# Editing a minibinder against an archaeal NUDIX protein

The target is a NUDIX domain-containing protein from a Candidatus Pacearchaeota archaeon, and the sequence shown may be a single domain of it. Its binding site spans strands, helices and loops, with a mixture of charged, polar and nonpolar side chains.

Target sequence: MKTIISISDEQITGEKVVFPDKFSERKAARAVLIDSVGKIAILEISKYNYHKLPGGGVEDEENIIETLKRELLEETGCTANIIRELGKTIEYKSKYPQKQESFVYVCSVIEKKQSFNFTKEEKEQGFVLKWFDLNEAIRVLENDKPELYDLKFIRLRDLSILKEYARSIQDRNILLQ

Starting binder sequence: MPGNYTREEVLAEMRRLMEEQGMKPSEIAVQMEFLERKLADMTPREANVVLVDFAQHMKFYRF

The two are predicted to dock like this:
């Protein structure tokens, strides 16, 4: 899977840091989830005033696809088809230190069950599912101004995913003409 | 009151925060190895600053 972006502290804070010799490693699955009218699922988080794509870390003995399906059901109330791979992102968070690889898929909704299973932390942070046209989704992440270290990574990560998706559908339109 | 932990107390609190988030014991053990190395040469004051950052990280751990 190709790398969409690798993000380090310098890109987030503007400060050069000594890059750690070792990082703890974590894997995650994320989606560009598209409904029948072409809108993209975006989580809006009221406590910290930011947005993110649905997705999260691998748990237990899950493979990446099991993680993807679980996270989509929990955060969007949707079952979905996996249409294709989009790419991966890498976050090198030197403060912890933690390396997170996110494997990103383009998905289409099969069924909106309207039954969410947010974690306690997600409920406390005020997660709400929204559906945006692609250009609107890009604009809302561009307009986010997070002050917290982790949220700056999330913003750049998910914005880069959406821009890669936009580029990829333009390429596919050219091939289909 | 906050910020007076010894280095060992900082590490214990970090473990507690990970347990509170429901992390598996094997995952916690891996993270603790990295945290112990990170804090090894720190003063208690420096370690307490890292604890504040870590507590914030745990709020976003699953994202």
């Amino acid at each position: 899977m190709k790398t969409i972006i690798s993000i380090s502290d310098e890109q987030i804070t503007g400060e050069k840091v000594v890059f750690p010799d070792k990082f703890s490693e974590r894997k995650a699955a994320r989606a560009v989830l598209i409904d029948s009218v072409g809108k993209i699922a975006i989580l809006e988080i009221s406590k910290y005033n930011y947005h993110k794509l649905p997705g999260g870390g691998v748990e237990d003995e899950e493979n990446i696809i099991e993680t993807l399906k679980r996270e989509l059901l929990e955060e969007t109330g949707c079952t979905a088809n996996i249409i294709r791979e989009l790419g991966k992102t890498i976050e090198y968070k030197s403060k912890y230190p933690q390396k997170q690889e996110s494997f990103v898929y383009v998905c289409s909704v099969i069924e909106k069950k309207q039954s969410f299973n947010f974690t306690k932390e997600e409920k406390e942070q005020g997660f709400v599912l929204k559906w945006f046209d692609l250009n609107e989704a890009i604009r809302v992440l561009e307009n986010d101004k997070p002050e917290l270290y982790d949220l700056k990574f999330i913003r750049l990560r998910d914005l880069s995913i959406l821009k890669e998706y936009a580029r990829s559908i333009q390429d596919r339109n050219i091939l289909l003409q | 009151m906050p910020g007076n932990y010894t280095r060992e107390e900082v590490l214990a609190e970090m473990r507690r925060l990970m347990e509170e988030q429901g992390m598996k014991p094997s995952e916690i053990a891996v993270q603790m190895e990295f945290l112990e190395r990170k804090l090894a040469d720190m003063t208690p004051r420096e370690a307490n600053v890292v604890l504040v950052d870590f507590a914030q990280h745990m709020k976003f751990y699953r994202f």

The binder has 63 residues and meets the target mainly through its second helix, third helix and C-terminal tail. All structures and outcomes here are computed, and none has been checked by experiment. Each variant edits the running best, initially the starting binder, and is compared with it.

## Variant 1

Does changing Lys38 to Leu damage binding to the target?

Prediction: It doesn't; binding is about stable. In the binder's second helix, Lys38 hydrogen-bonds to the backbone of target Lys95. Leucine cannot make that bond and only grazes the residue, so the bond appears dispensable. Lys38 stays.

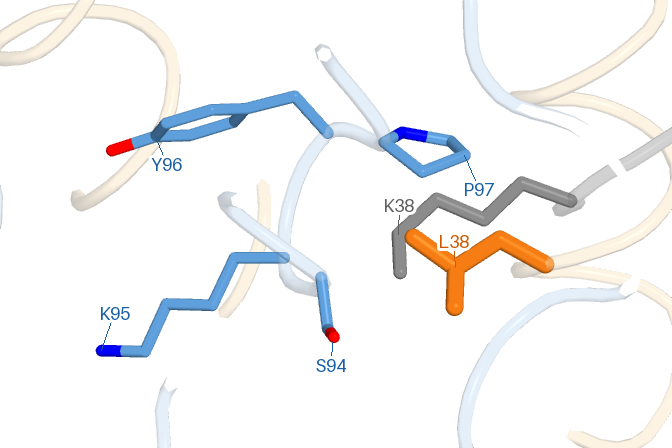
Lys38 to Leu near target Lys95, with the old side chain gray, the new one orange and target residues blue. These views use one predicted model apiece and draw its polar contacts as dashes; only those that persist from model to model count as bonds in the text.

## Variant 2

Will the target be bound less tightly after Phe60 to Tyr?

Prediction: Yes, less tightly. Phe60, in the third helix, nestles against target Tyr48, Gln125, Leu148, Asp150 and Leu151. The tyrosine variant cannot be placed reliably, so its contacts are unknown. This partly nonpolar pocket may have no room or partner for a hydroxyl. Phe60 stays.

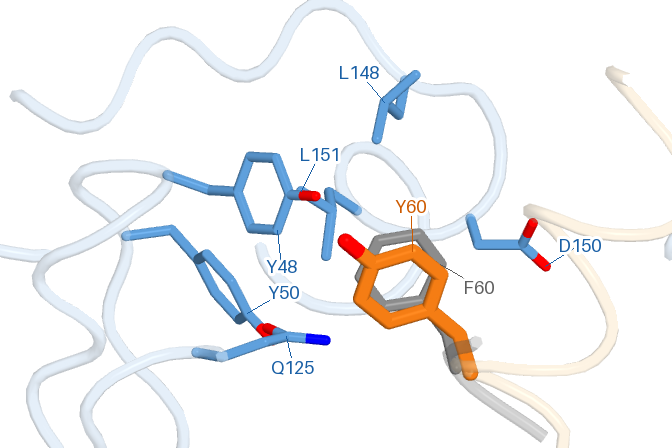
Phe60 to Tyr among target Tyr48, Leu148, Asp150 and Leu151.

## Variant 3

Which direction does affinity for the target move with Phe63 to Gln?

Prediction: Upward. The binder's last residue, Phe63, rests against target Lys52, Glu122, Gln125, Phe127 and Ile154. Glutamine keeps the contacts with Lys52 and Ile154 and adds hydrogen bonds to target Tyr50 and Gln125. A polar side chain probably suits these largely polar surroundings better than a hydrocarbon ring. Gln63 joins the running best.

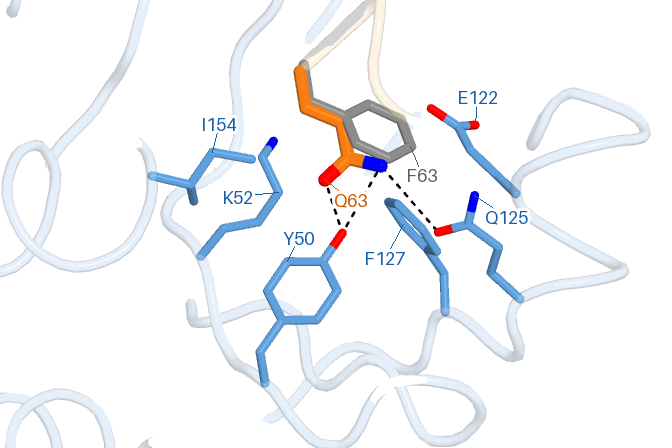
Phe63 to Gln beside target Tyr50, Lys52, Gln125 and Ile154.

## Variant 4

Is binding to the target diminished in the Gln31 to Thr variant?

Prediction: No; it is enhanced. Gln31, in the second helix, hydrogen-bonds to target Ser24, whereas threonine merely brushes target Ser24, Tyr96 and Pro97. Nearby, binder Glu27, Val30 and Phe34 gain contacts with target Ser24, Phe23 and Tyr96, respectively, although Phe34 leaves target Lys22 and Phe23. The shorter side chain may let the helix settle more favorably. Thr31 is carried forward.

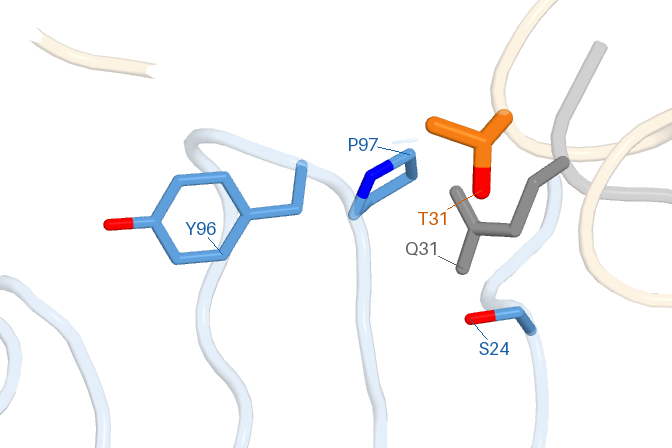
Gln31 to Thr near target Ser24, Tyr96 and Pro97.

## Variant 5

Do Phe34 to Tyr, Gln56 to Tyr and Gln63 to His together damage binding?

Prediction: They do; binding suffers greatly. Tyr34 still lies against target Tyr96 and Pro97, and Tyr56, in the third helix, still meets target Leu148. His63 loses glutamine's hydrogen bond to target Tyr50 and its contact with Ile154, and touches target Phe127 instead. That shift could contribute, but the three effects cannot be separated. None of the edits is kept.

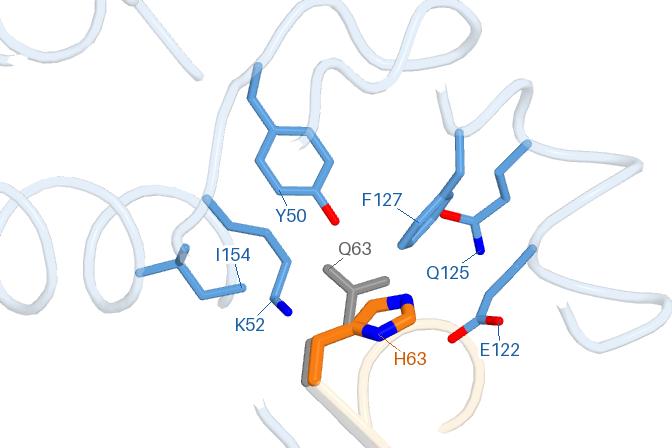
Gln63 to His beside target Tyr50, Lys52, Phe127 and Ile154.

## Variant 6

Will the target be bound less tightly after Tyr61 to Phe?

Prediction: No, about equally tightly. Tyr61, in the tail, lies against target Arg26 and Gln98 and hydrogen-bonds to Arg26. Phenylalanine keeps both contacts and bonds to Arg26 through its backbone, suggesting that the hydroxyl adds little. Tyr61 stays.

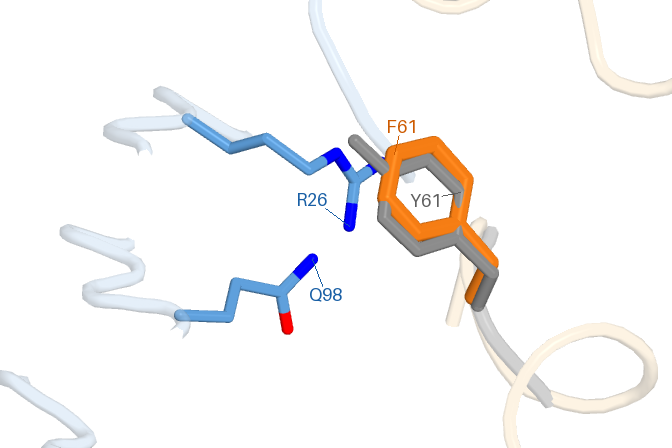
Tyr61 to Phe beside target Arg26 and Gln98.

## Variant 7

Which way does affinity move with Val49 to Ala?

Prediction: Nowhere; it stays roughly put. Neither residue at this third-helix position makes a lasting contact with the target, which probably explains why trimming the side chain matters so little. Val49 stays.

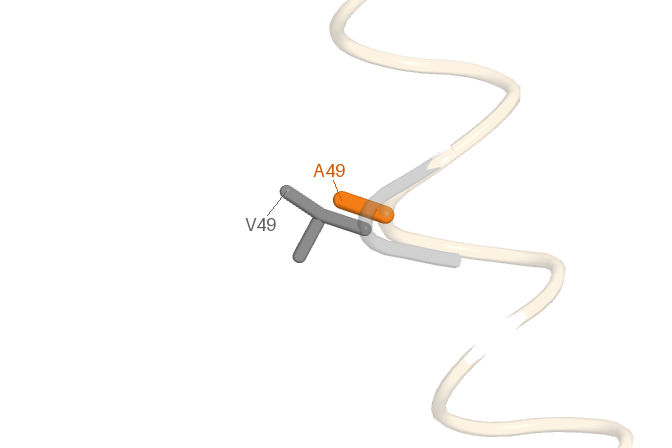
Val49 to Ala, with no target residue near enough to draw.

## Variant 8

Is binding diminished in the variant combining Phe34 to Asn, Arg37 to Asp and Tyr61 to Arg?

Prediction: Yes, diminished. Phe34 covers target Tyr96 and Pro97, while the smaller asparagine only skims the area. Asp37 gives up the salt bridge from the second helix to target Asp21, and Arg61 brings a positive charge close to target Arg26. Each is a plausible cost, but none is tested alone. All three edits are dropped.

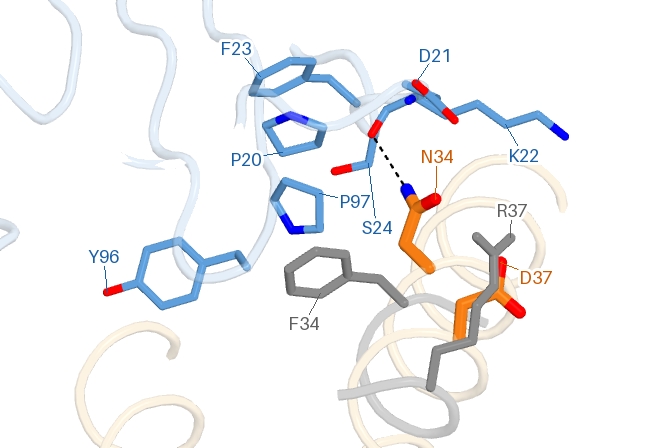
Phe34 to Asn and Arg37 to Asp near target Asp21, Tyr96 and Pro97.

## Variant 9

Does changing Arg62 to Gly damage binding to the target?

Prediction: It doesn't; binding is essentially stable. In the tail, Arg62 forms a salt bridge with target Glu59 but sits near the like-charged target Arg26. Glycine removes both interactions and hardly meets the target. The lost attraction and the relieved repulsion may cancel, or both may be weak. Arg62 stays.

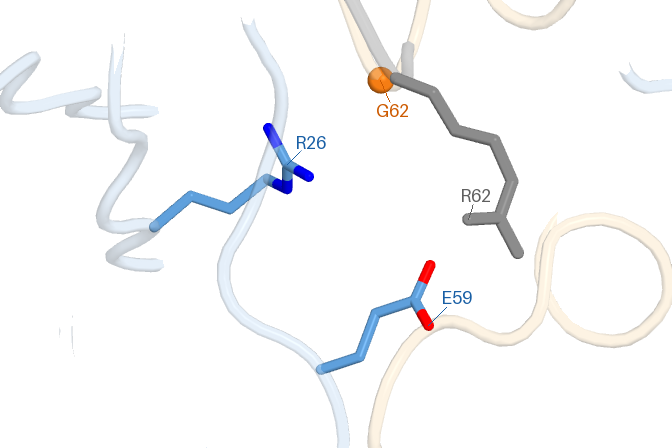
Arg62 to Gly near target Arg26 and Glu59.

## Variant 10

Will the target be bound less tightly after Thr31 to Leu?

Prediction: Yes, less tightly. Leucine presses against target Ser24, which threonine only brushes, but binder Glu27 and Val30 lose their contacts with target Ser24 and Phe23. Both contacts are also absent with glutamine here, so a larger side chain may hold this part of the helix away. Thr31 stays.

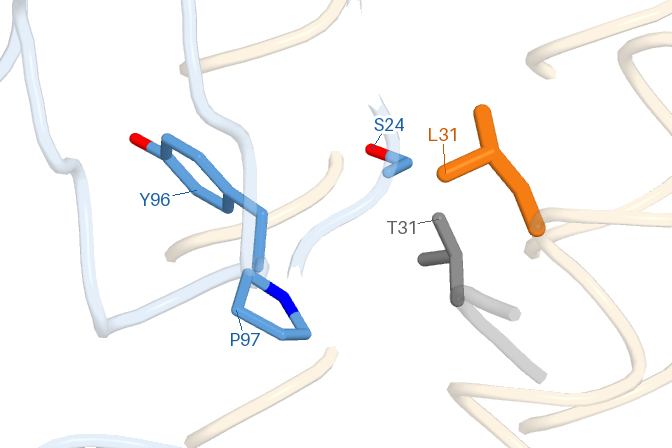
Thr31 to Leu near target Ser24, Tyr96 and Pro97.

## Variant 11

Which direction does affinity move with Phe60 to Leu?

Prediction: Downward. Leucine still reaches target Tyr48, Asp150 and Leu151 but misses Leu148, and binder Gln63 loses touch with target Ile154. Since tyrosine also fares worse, the pocket seems to prefer the size and shape of a plain phenyl ring. Phe60 stays.

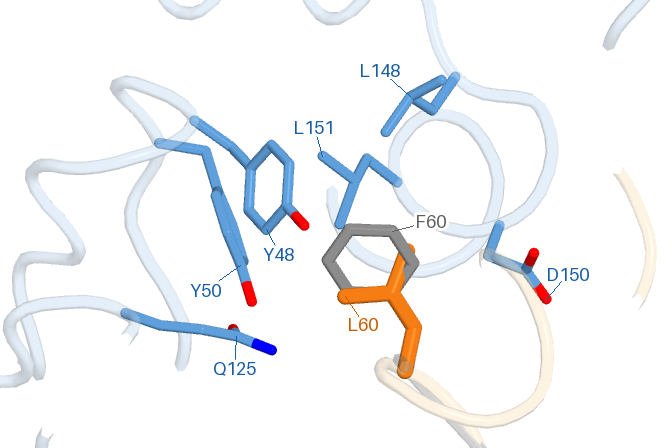
Phe60 to Leu among target Tyr48, Leu148, Asp150 and Leu151.

## Variant 12

Is binding to the target diminished in the Tyr61 to Asp variant?

Prediction: No, it is essentially undiminished. Aspartate trades the ring's contacts with target Arg26 and Gln98 for a salt bridge to Arg26, and binder Glu27 also pairs with that arginine. Meanwhile, binder Gln63 slips off target Ile154. A ring and a negative charge appear to serve about equally well here. Tyr61 stays.

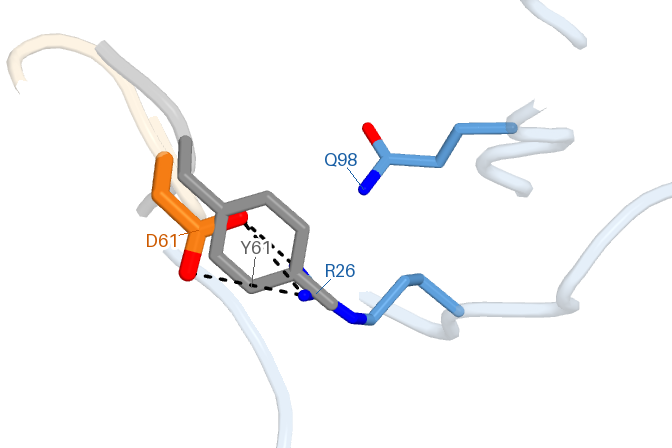
Tyr61 to Asp beside target Arg26 and Gln98.

## Variant 13

Does changing Val30 to Tyr damage binding to the target?

Prediction: It does; binding suffers. Val30, in the second helix, sits against target Lys22, Phe23 and Ser24. Tyrosine keeps these contacts, reaches target Pro97 and hydrogen-bonds to the backbone of Lys22. These additions do not account for the decline, though the bulky ring may fit awkwardly. Val30 stays.

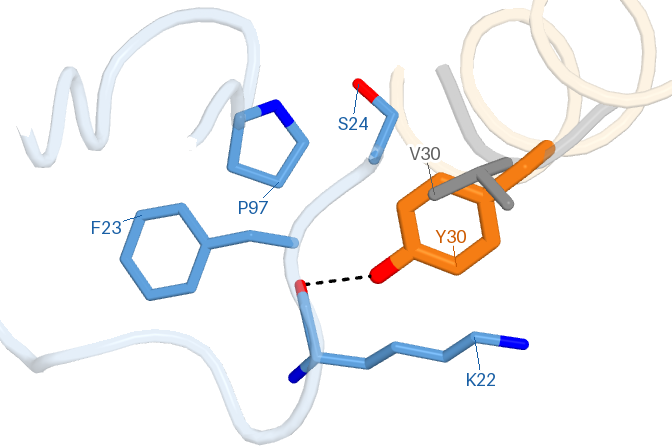
Val30 to Tyr beside target Lys22, Phe23, Ser24 and Pro97.

## Variant 14

Will the target be bound less tightly after Glu8 to Asp, His57 to Asn and Lys59 to Ser?

Prediction: No, more tightly. Position 8, in the first helix, has no lasting target contact either way. In the third helix, His57 touches target Tyr96 and hydrogen-bonds to Asp150, whereas asparagine bonds to the backbone of target Tyr149 and Asp150. Ser59 makes little contact but removes a positive charge near target Lys47. Elsewhere, binder Thr31 gains a hydrogen bond to the backbone of target Tyr96, while binder Phe34 loses contact with that residue.

The new bonds and reduced repulsion may both help, but no single edit can be credited. All three are carried forward.

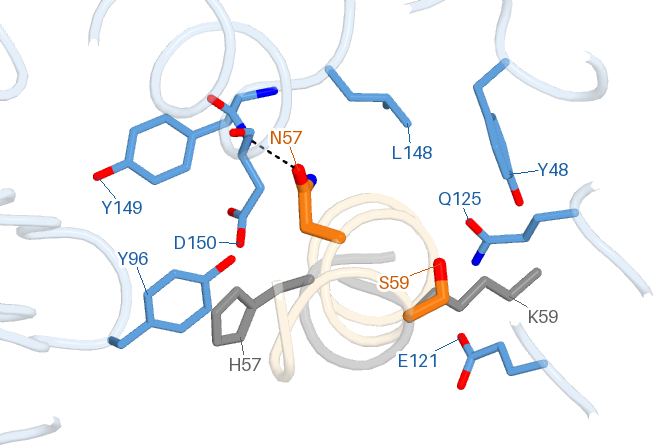
His57 to Asn and Lys59 to Ser near target Glu121, Gln125, Tyr149 and Asp150.

## Variant 15

Which way does affinity move with Arg62 to Glu?

Prediction: Nowhere; it stays about level. The salt bridge switches from target Glu59 to target Arg26, and the backbone hydrogen bond to Arg26 persists. Given the similar result with glycine, this side chain probably contributes little overall. Arg62 stays.

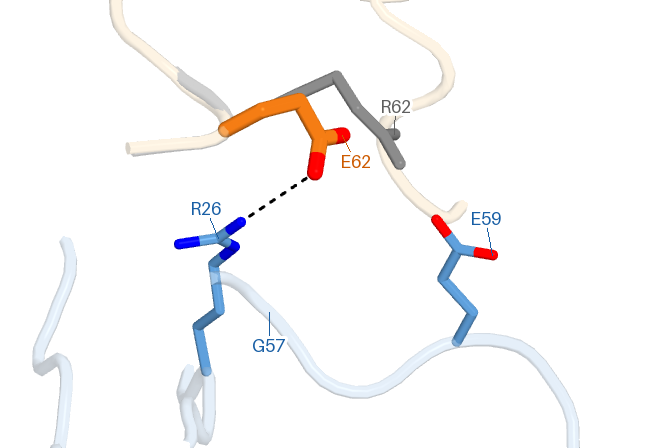
Arg62 to Glu near target Arg26 and Glu59.

## Variant 16

Is binding to the target diminished in the Gln63 to Asp variant?

Prediction: No; it is enhanced. Aspartate gives up hydrogen bonds to target Tyr50 and Gln125 but forms salt bridges with target Arg30, Lys52 and Arg157. It still touches target Ile154, and its backbone bonds to target Arg26 and Arg30. Matching this positive cluster probably outweighs the repulsion from nearby target Glu91. Asp63 is kept.

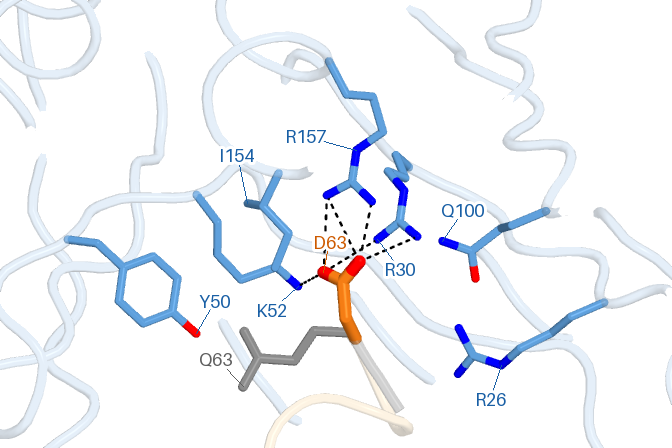
Gln63 to Asp among target Arg26, Arg30, Lys52 and Arg157.

## The resulting design

Variant 16 is the best overall, with a confidently modelled interface and far better predicted binding than the starting binder. It carries Glu8 to Asp, Gln31 to Thr, His57 to Asn, Lys59 to Ser and Phe63 to Asp.

Final binder sequence: MPGNYTRDEVLAEMRRLMEEQGMKPSEIAVTMEFLERKLADMTPREANVVLVDFAQNMSFYRD

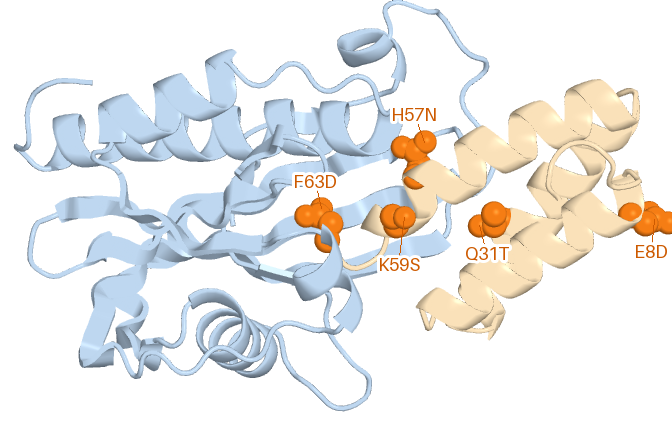
The final complex, with the target pale blue, the binder pale orange and side chains that differ from the start as orange spheres.

## What this target wants from a binder

At the binder's C-terminus, the predictions favor Asp63, facing target Arg30, Lys52 and Arg157, over glutamine, and glutamine over phenylalanine. At position 60 they favor phenylalanine in the pocket lined by target Tyr48, Tyr50, Leu148, Asp150 and Leu151, with both tyrosine and leucine to be avoided.

Along the binder's second helix, they favor compact side chains: Val30 rather than tyrosine, and Thr31 rather than glutamine or leucine. Binder Phe34 covers target Lys95, Tyr96 and Pro97, and binder Asn57 bonds to the backbone of target Tyr149 and Asp150. Both are reasonable to keep, as is Ser59, although the evidence for them comes only from combined edits.

Binder positions 38, 49, 61 and 62 tolerate the single edits tried, though a positive charge at 61 deserves caution beside target Arg26. Overall, the predictions favor a well-fitted ring, short side chains along the close-lying helix and a negatively charged end, while an extra contact alone is no assurance of improvement.